# Fitting a minibinder against a loop tryptophan

A tryptophan sits in a loop of the target, a YdhG-like domain-containing protein from Actinomycetes, at a site otherwise rich in lysine and arginine. We followed a 72-residue minibinder through substitutions at and around this surface. All structures and outcomes here were computed, and none was measured.

Target sequence: MTMNRNSEVDAFMETVGHPQKEAVEYLRAVILEAEPELTEQVKWNAPSFCRDGTDRITFQLKSRDVQLIFHRGVAVKDDAATFSFEDPSGLLKWRTADRGLVTFKDLDDIKAHEEAFVGLVGRWVRA

Starting binder: QETPEEQANFMASNIRDSFIDLKEAIQKAEKALKEGDKKGTEEYLDKVENVINQIKQNVEEFIKFVRKYLSQ

Predicted starting complex, target first:
């Protein structure tokens, strides 16, 4: 099994002073283990997870909470207005039809929703 | 490949979304205060502080990004 961790993201995270840093690192590991085809990079001063050359899930580290932006990259998609994705977990707070935010308060909150979150990630990166 | 304009537009969109969060948090704090919900009021005020700090940092990064590309 090939690990998809990126040492540049490891080095970036060593510099991060986020109040929930342990939770951020835990969630980062959960994402990478759940989806081996994802790669990661530092973009917008945060870890960002890519599939097929497109950023799909990006940490928002400026909040005191643990936040992830679920999106389809920076380019506006032709189908953005009609894109539809069902989230039975209720974890996504939608901003547009194809961009949403997932927020966890802390590590306990992540662990309480981990199974649902892993399912969400898998469906999202394939959508 | 992604253009600097596309990246700036993405950054700007996320900032604008946070202003929606700020407005909502202020409105909920006001409503909670009118209802006498002291605990709820404090929770929404804490969210207001968190969101305004997030906006400030993201706006600073947006400005730096755009100025860098304008200087080329």
């Amino acid at each position: 099994m090939t690990m998809n961790r990126n040492s540049e993201v490891d080095a970036f995270m060593e510099t991060v002073g986020h109040p929930q840093k342990e939770a951020v690192e835990y969630l980062r590991a959960v994402i990478l283990e759940a989806e081996p085809e994802l790669t990661e990079q530092v973009k917008w001063n945060a870890p960002s997870f890519c599939r097929d050359g497109t950023d799909r899930i990006t940490f928002q580290l400026k909040s005191r909470d643990v936040q992830l932006i679920f999106h389809r990259g920076v380019a506006v998609k032709d189908d953005a207005a009609t894109f539809s994705f069902e989230d039975p977990s209720g974890l996504l707070k939608w901003r547009t039809a194809d961009r949403g935010l997932v927020t966890f308060k802390d590590l306990d909150d992540i662990k309480a929703h981990e199974e649902a979150f892993v399912g969400l990630v898998g469906r999202w990166v394939r959508a | 490949q992604e253009t600097p304009e596309e990246q700036a537009n993405f950054m700007a969109s996320n900032i604008r979304d946070s202003f929606i969060d700020l407005k909502e948090a202020i409105q909920k704090a006001e409503k909670a205060l009118k209802e006498g919900d002291k605990k709820g009021t404090e929770e929404y005020l804490d969210k207001v502080e968190n969101v305004i700090n997030q906006i400030k940092q993201n706006v600073e990064e947006f400005i730096k990004f755009v100025r860098k590309y304008l200087s080329q």

The binder's first helix lay against that tryptophan, W44, and the target's H71 and V74, then ran past its basic K93, R95 and R99. The second helix met the target loop containing K62, S63 and R64. Each step was built on, and compared with, the best design so far, called the template.

## Step 1: E2R, F10L, Q57R

Together, E2R, F10L and Q57R gave a large predicted loss. In the template, E2 formed a salt bridge with target K43, F10 rested on target W44, H71 and V74, and Q57 touched target K62. The variant could not be placed reliably. Putting arginines beside two target lysines may have caused repulsion, though the smaller leucine could also have contributed.

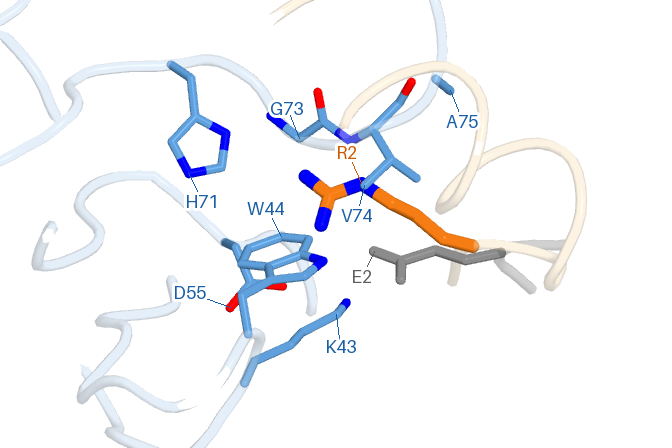
E2R, overlaid on the earlier pose near target K43, D55 and V74, with the old side chain gray, the new one orange and target residues blue. In every panel, a dashed line is a polar contact in that particular model; a bond that most other predictions lack is treated as absent in the text.

## Step 2: E2P, I20L

The calculation strongly disfavored E2P with I20L. Proline, in the binder's opening loop, still touched target V74 but had no charge to pair with K43. Neither residue at binder position 20 made lasting contact with the target, so the missing salt bridge was the likelier cause.

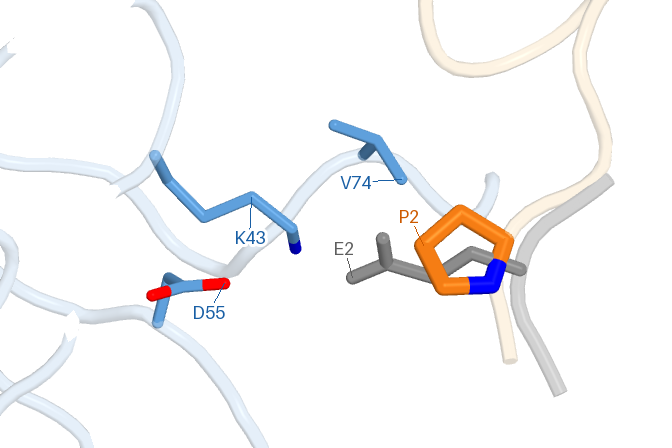
E2P beside target K43, D55 and V74.

## Step 3: D21T, N50D

D21T and N50D left predicted binding about the same. Threonine traded salt bridges with target K93 and R95 for a hydrogen bond to R95. On the second helix, D50 kept asparagine's hydrogen bonds to target S63 and the R64 backbone and paired with R64's charge, although it sat near the acidic target D65. Gains and losses may have canceled, and the template stayed.

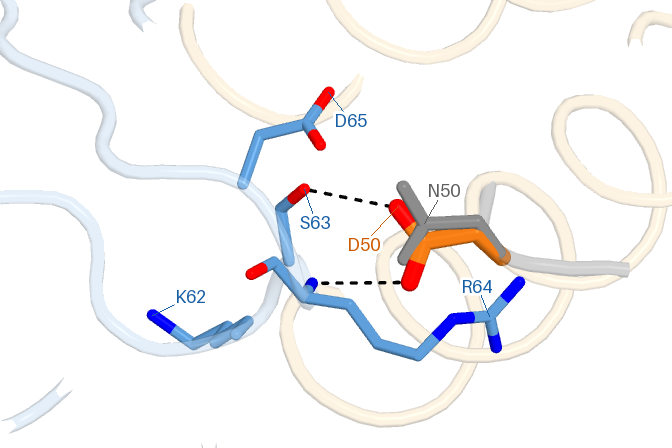
N50D with target K62, S63, R64 and D65.

## Step 4: F10L, N50D, N53R

Combining F10L, N50D and N53R was predicted to weaken binding sharply. Leucine reached target W44 and V74 but not H71, and the binder's M11 also lost W44. R53, at a previously unengaged position, hydrogen-bonded to the target's K62 backbone but brought positive charge close to R64. Thinner packing and repulsion were both plausible causes.

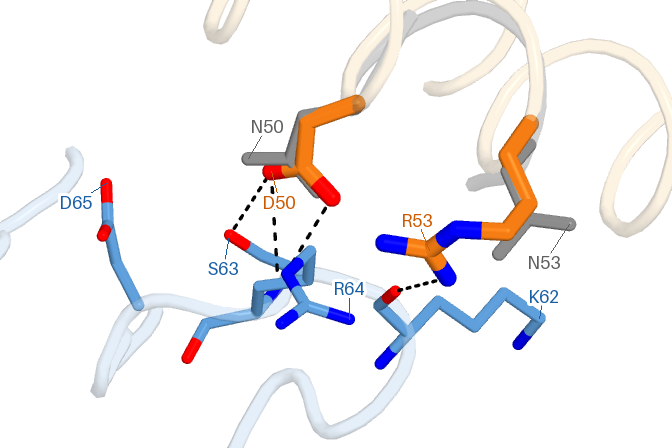
N50D and N53R with target K62, S63, R64 and D65.

## Step 5: D21E, Q54Y

The variant with D21E and Q54Y was predicted to bind worse. The longer glutamate met target Q67 and L101 instead of pairing with K93 and R95, and binder E24 lost K93 too. Tyrosine gave up target Q60, kept K62, and added S63 and a hydrogen bond to Q67. These new contacts apparently could not replace the salt bridges.

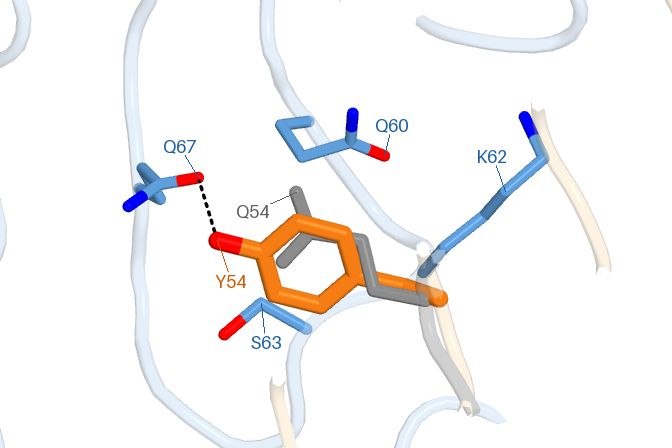
Q54Y among target Q60, K62, S63 and Q67.

## Step 6: E2D, S13A, N50D

The calculation was essentially indifferent to E2D, S13A and N50D, so none was carried forward. The shorter D2 still paired with target K43, suggesting that charge mattered more than length there. Alanine, like serine, only grazed target R99. D50 again added a salt bridge to target R64, with no net predicted benefit.

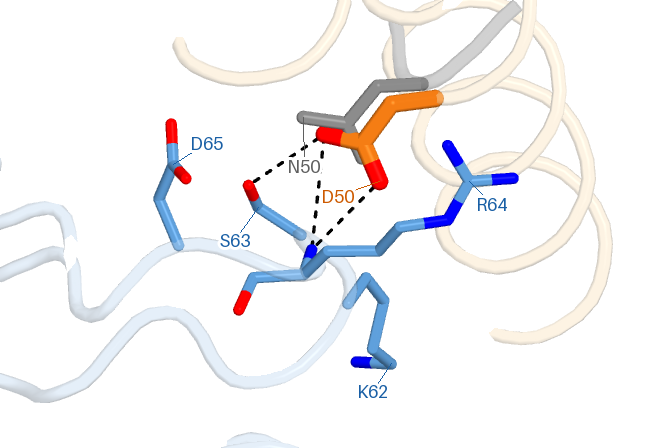
N50D beside target S63, R64 and D65.

## Step 7: N14S, N50L

N14S with N50L was predicted to destabilize the complex severely, and no dependable arrangement emerged. The template's N14 had hydrogen-bonded to target R99, and N50 to target S63 and the R64 backbone. A leucine side chain cannot form such bonds, which may explain the loss, although serine's share was unknown.

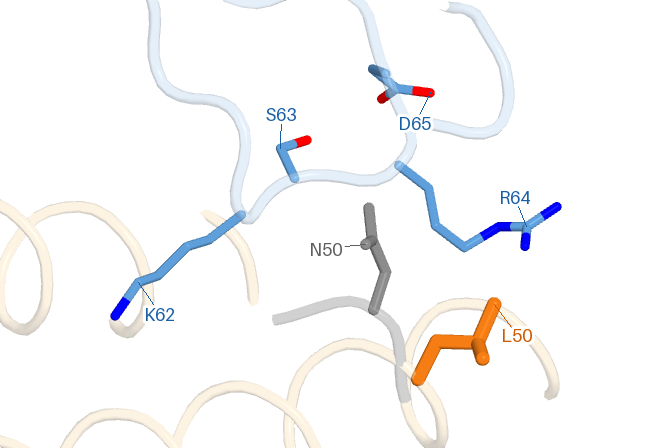
N50L with target K62, S63, R64 and D65.

## Step 8: E6F, E24D

A predicted loss followed E6F and E24D. Phenylalanine extended the contact with target V74 and A75 to V76. The shortened D24, however, no longer reached target K93, and binder D21 lost that partner as well. Leaving the lysine unpaired probably outweighed any benefit from the ring.

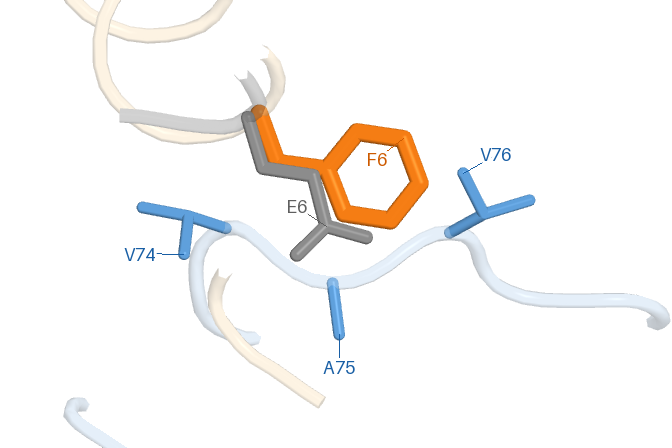
E6F against target V74, A75 and V76.

## Step 9: N14F, N50Y

The pair N14F and N50Y was heavily disfavored by the calculation. Both swapped a compact, hydrogen-bonding amide for an aromatic ring, one facing target R99 and the other target S63 and R64. Crowding was possible, but without a trustworthy pose the contacts offered no explanation.

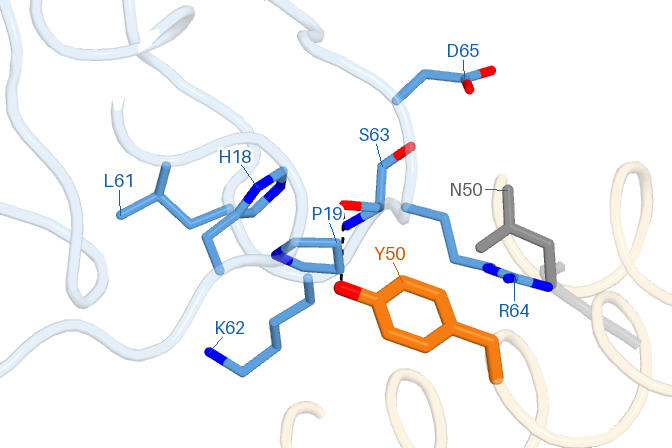
N50Y with target residues including K62, S63, R64 and D65.

## Step 10: Q7N, N50D

Q7N and N50D brought a predicted gain and entered the template. Q7 had only brushed target K43, W44 and V74, whereas the shorter N7 hydrogen-bonded to W44. D50 retained the bonds to target S63 and the R64 backbone, while binder N14 lost its bond to R99. Since N50D had already appeared in neutral variants, N7 was a plausible contributor, though it was never tested alone.

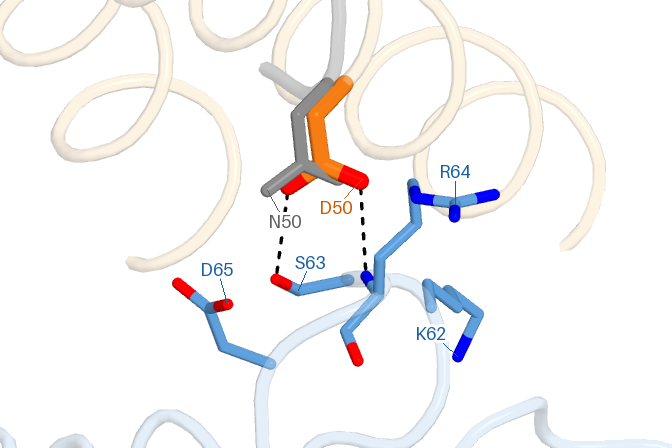
N50D next to target K62, S63 and R64.

## Step 11: D17P, E61Y

Introducing D17P and E61Y was predicted to weaken binding. Proline made a backbone hydrogen bond to target R95 but removed the salt bridge with R99, and may have strained the first helix. Tyrosine lay against target W44 and N45, giving up glutamate's hydrogen bond to N45 and salt bridge with K62. Losing acids from this basic surface was a likely cost.

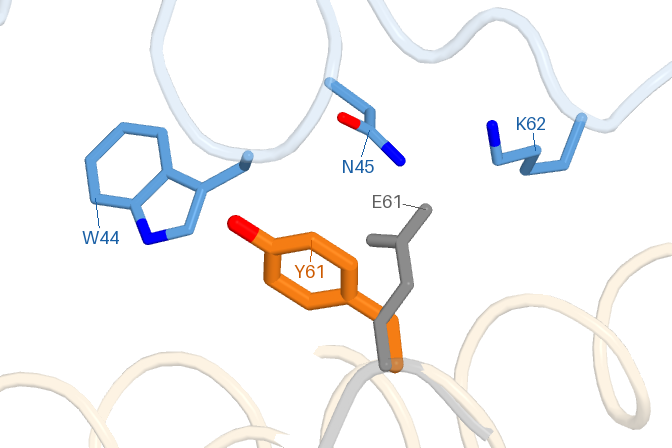
E61Y near target W44, N45 and K62.

## Step 12: F10I, K47E

With F10I and K47E, the design was predicted to bind much worse. Isoleucine, like leucine earlier, touched target W44 and V74 but missed H71. K47 had been only marginally in touch with target D65 and Q67, and E47 found no lasting partner. The pattern suggested that position 10 needed a broad ring.

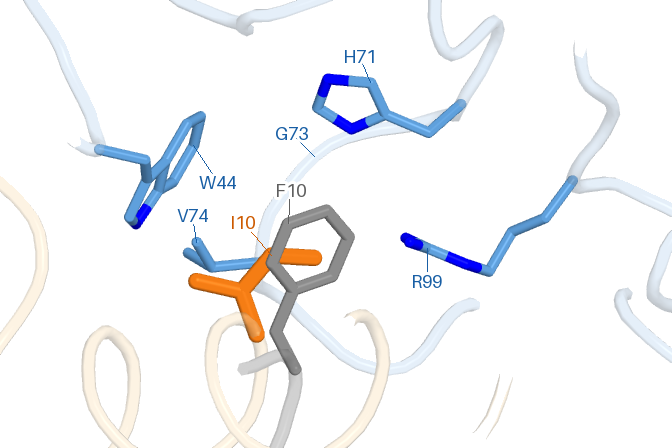
F10I among target W44, H71 and V74.

## Step 13: D50N, E61V

The calculation disfavored D50N with E61V. Restoring asparagine preserved the hydrogen bonds to target S63 and the R64 backbone. Valine, short and nonpolar, scarcely reached target N45 or K62, which glutamate had held by a hydrogen bond and a salt bridge. That made position 61 the stronger suspect.

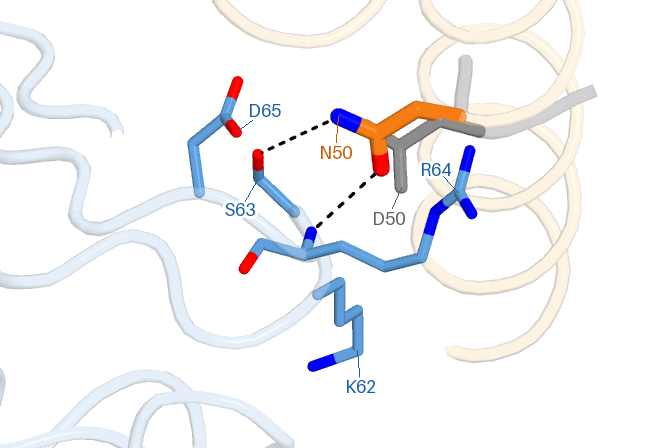
D50N beside target S63, R64 and D65.

## Step 14: F10R, E24K, N58S

F10R, E24K and N58S produced a steep predicted loss. The binder adopted a different pose, with R10 merely skimming target W94 and S58 skimming R95 and T96. The original contacts of F10 around target W44, E24 with K93, and N58 with K62 were gone. Adding positive charge against a basic site while removing the ring probably undermined the old arrangement.

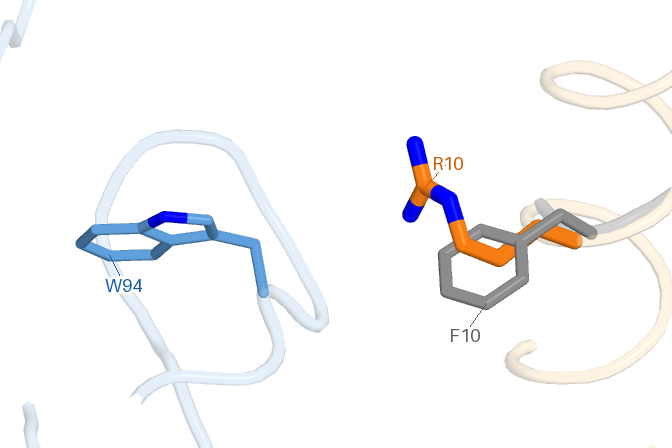
F10R near target W94, with the old binder overlaid on the new pose.

## Step 15: F10H, S13D

F10H plus S13D was predicted to destabilize the complex. Histidine kept phenylalanine's partners, target W44, H71 and V74, and D13 remained at the fringe of target R99. The contacts therefore did not explain the result, although a smaller, more polar ring may have suited this patch less well.

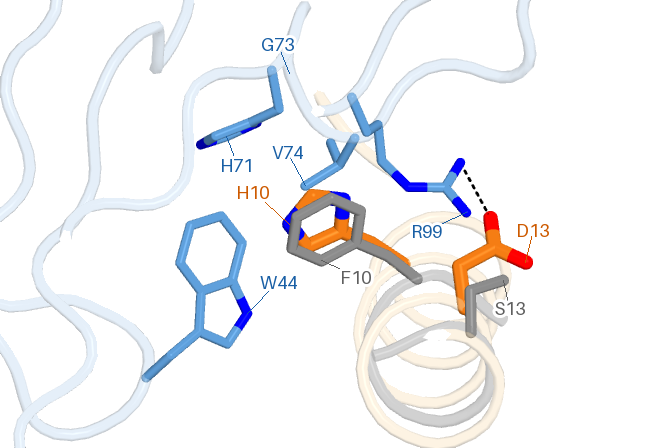
F10H and S13D with target W44, H71, V74 and R99.

## Step 16: E6Q, N14L

The calculation favored E6Q with N14L, and both joined the template. E6 had by now been touching only target A75, while the neutral Q6 also reached V74. N14 had been loosely near target I69 and R99, and L14 settled against I69. Both substitutions plausibly matched nonpolar target side chains better, so neither could take sole credit.

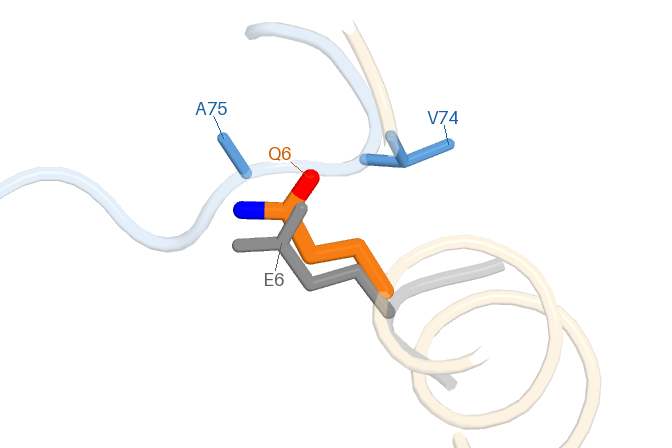
E6Q against target V74 and A75.

## Step 17: S13L, D50P

S13L and D50P were predicted to weaken binding greatly. Leucine made firmer contact with target R99 than serine had. Proline still touched target R64 but lost the hydrogen bonds to S63 and the R64 backbone, and could have distorted the second helix. As with leucine and tyrosine at position 50, the absence of a short polar side chain seemed costly.

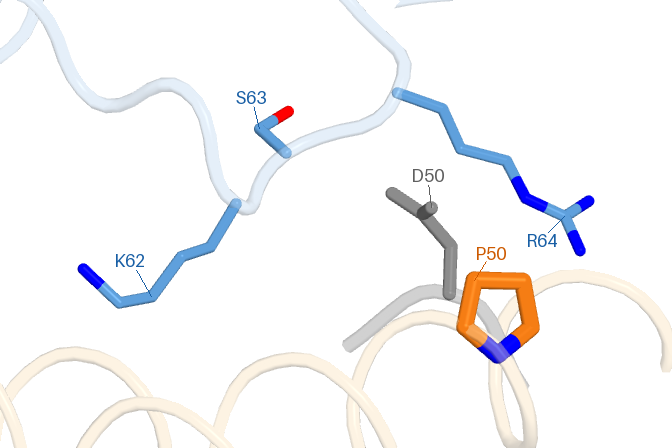
D50P with target K62, S63 and R64.

## Step 18: S13A, I20L, N58Q

The trio S13A, I20L and N58Q was predicted to strengthen binding and became the template. A13 stayed marginal to target R99, L20 made no lasting target contact, and Q58 touched K62 without asparagine's hydrogen bond. The new interactions arose elsewhere: binder D17 paired with target R95, D21 with K93, and Q57 hydrogen-bonded to the K62 backbone. All three new residues favor helices, which may have helped position their neighbors.

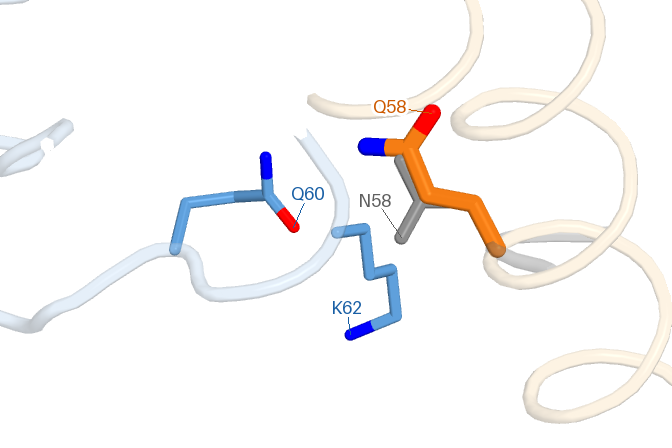
N58Q near target Q60 and K62.

## What the target wants

The best design came from step 18 and carried E6Q, Q7N, S13A, N14L, I20L, N50D and N58Q. It was predicted to bind far better than the starting binder, with a confidently modelled interface.

Final binder: QETPEQNANFMAALIRDSFLDLKEAIQKAEKALKEGDKKGTEEYLDKVEDVINQIKQQVEEFIKFVRKYLSQ

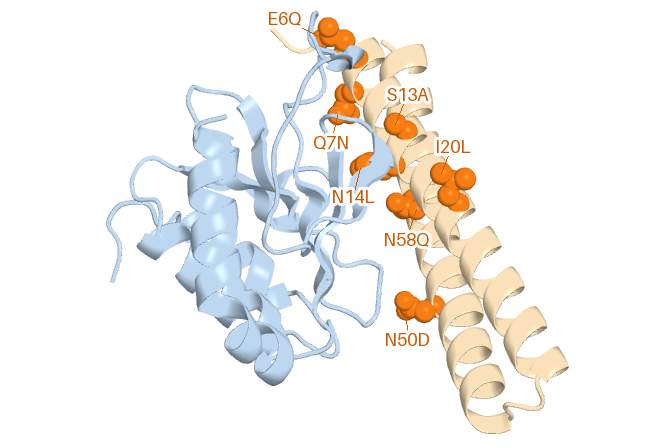
The final complex, with the target pale blue, the binder pale orange and the side chains that differ from the start shown as orange spheres.

Because substitutions came in groups, preferences at single positions remain inferences. The predictions favor phenylalanine at binder position 10, spanning target W44, H71 and V74. Around it, they favor N7 hydrogen-bonding to W44, M11 resting on the same ring, Q6 against target V74 and A75, and L14 against target I69.

They also favor acids facing the target's basic residues: glutamate or aspartate at position 2 for K43, D17 for R95 and R99, D21 for K93 and R95, E24 for K93, and E61 for K62 and N45. Position 50 appears to need a short polar side chain, aspartate or asparagine, to bond with target S63 and the R64 backbone. Glutamines at 54, 57 and 58 line target K62.

The predictions argue against replacing F10, adding positive charge near the target's lysines and arginines, shortening E24, placing proline in the contacting helices, and putting bulky or nonpolar residues at position 50.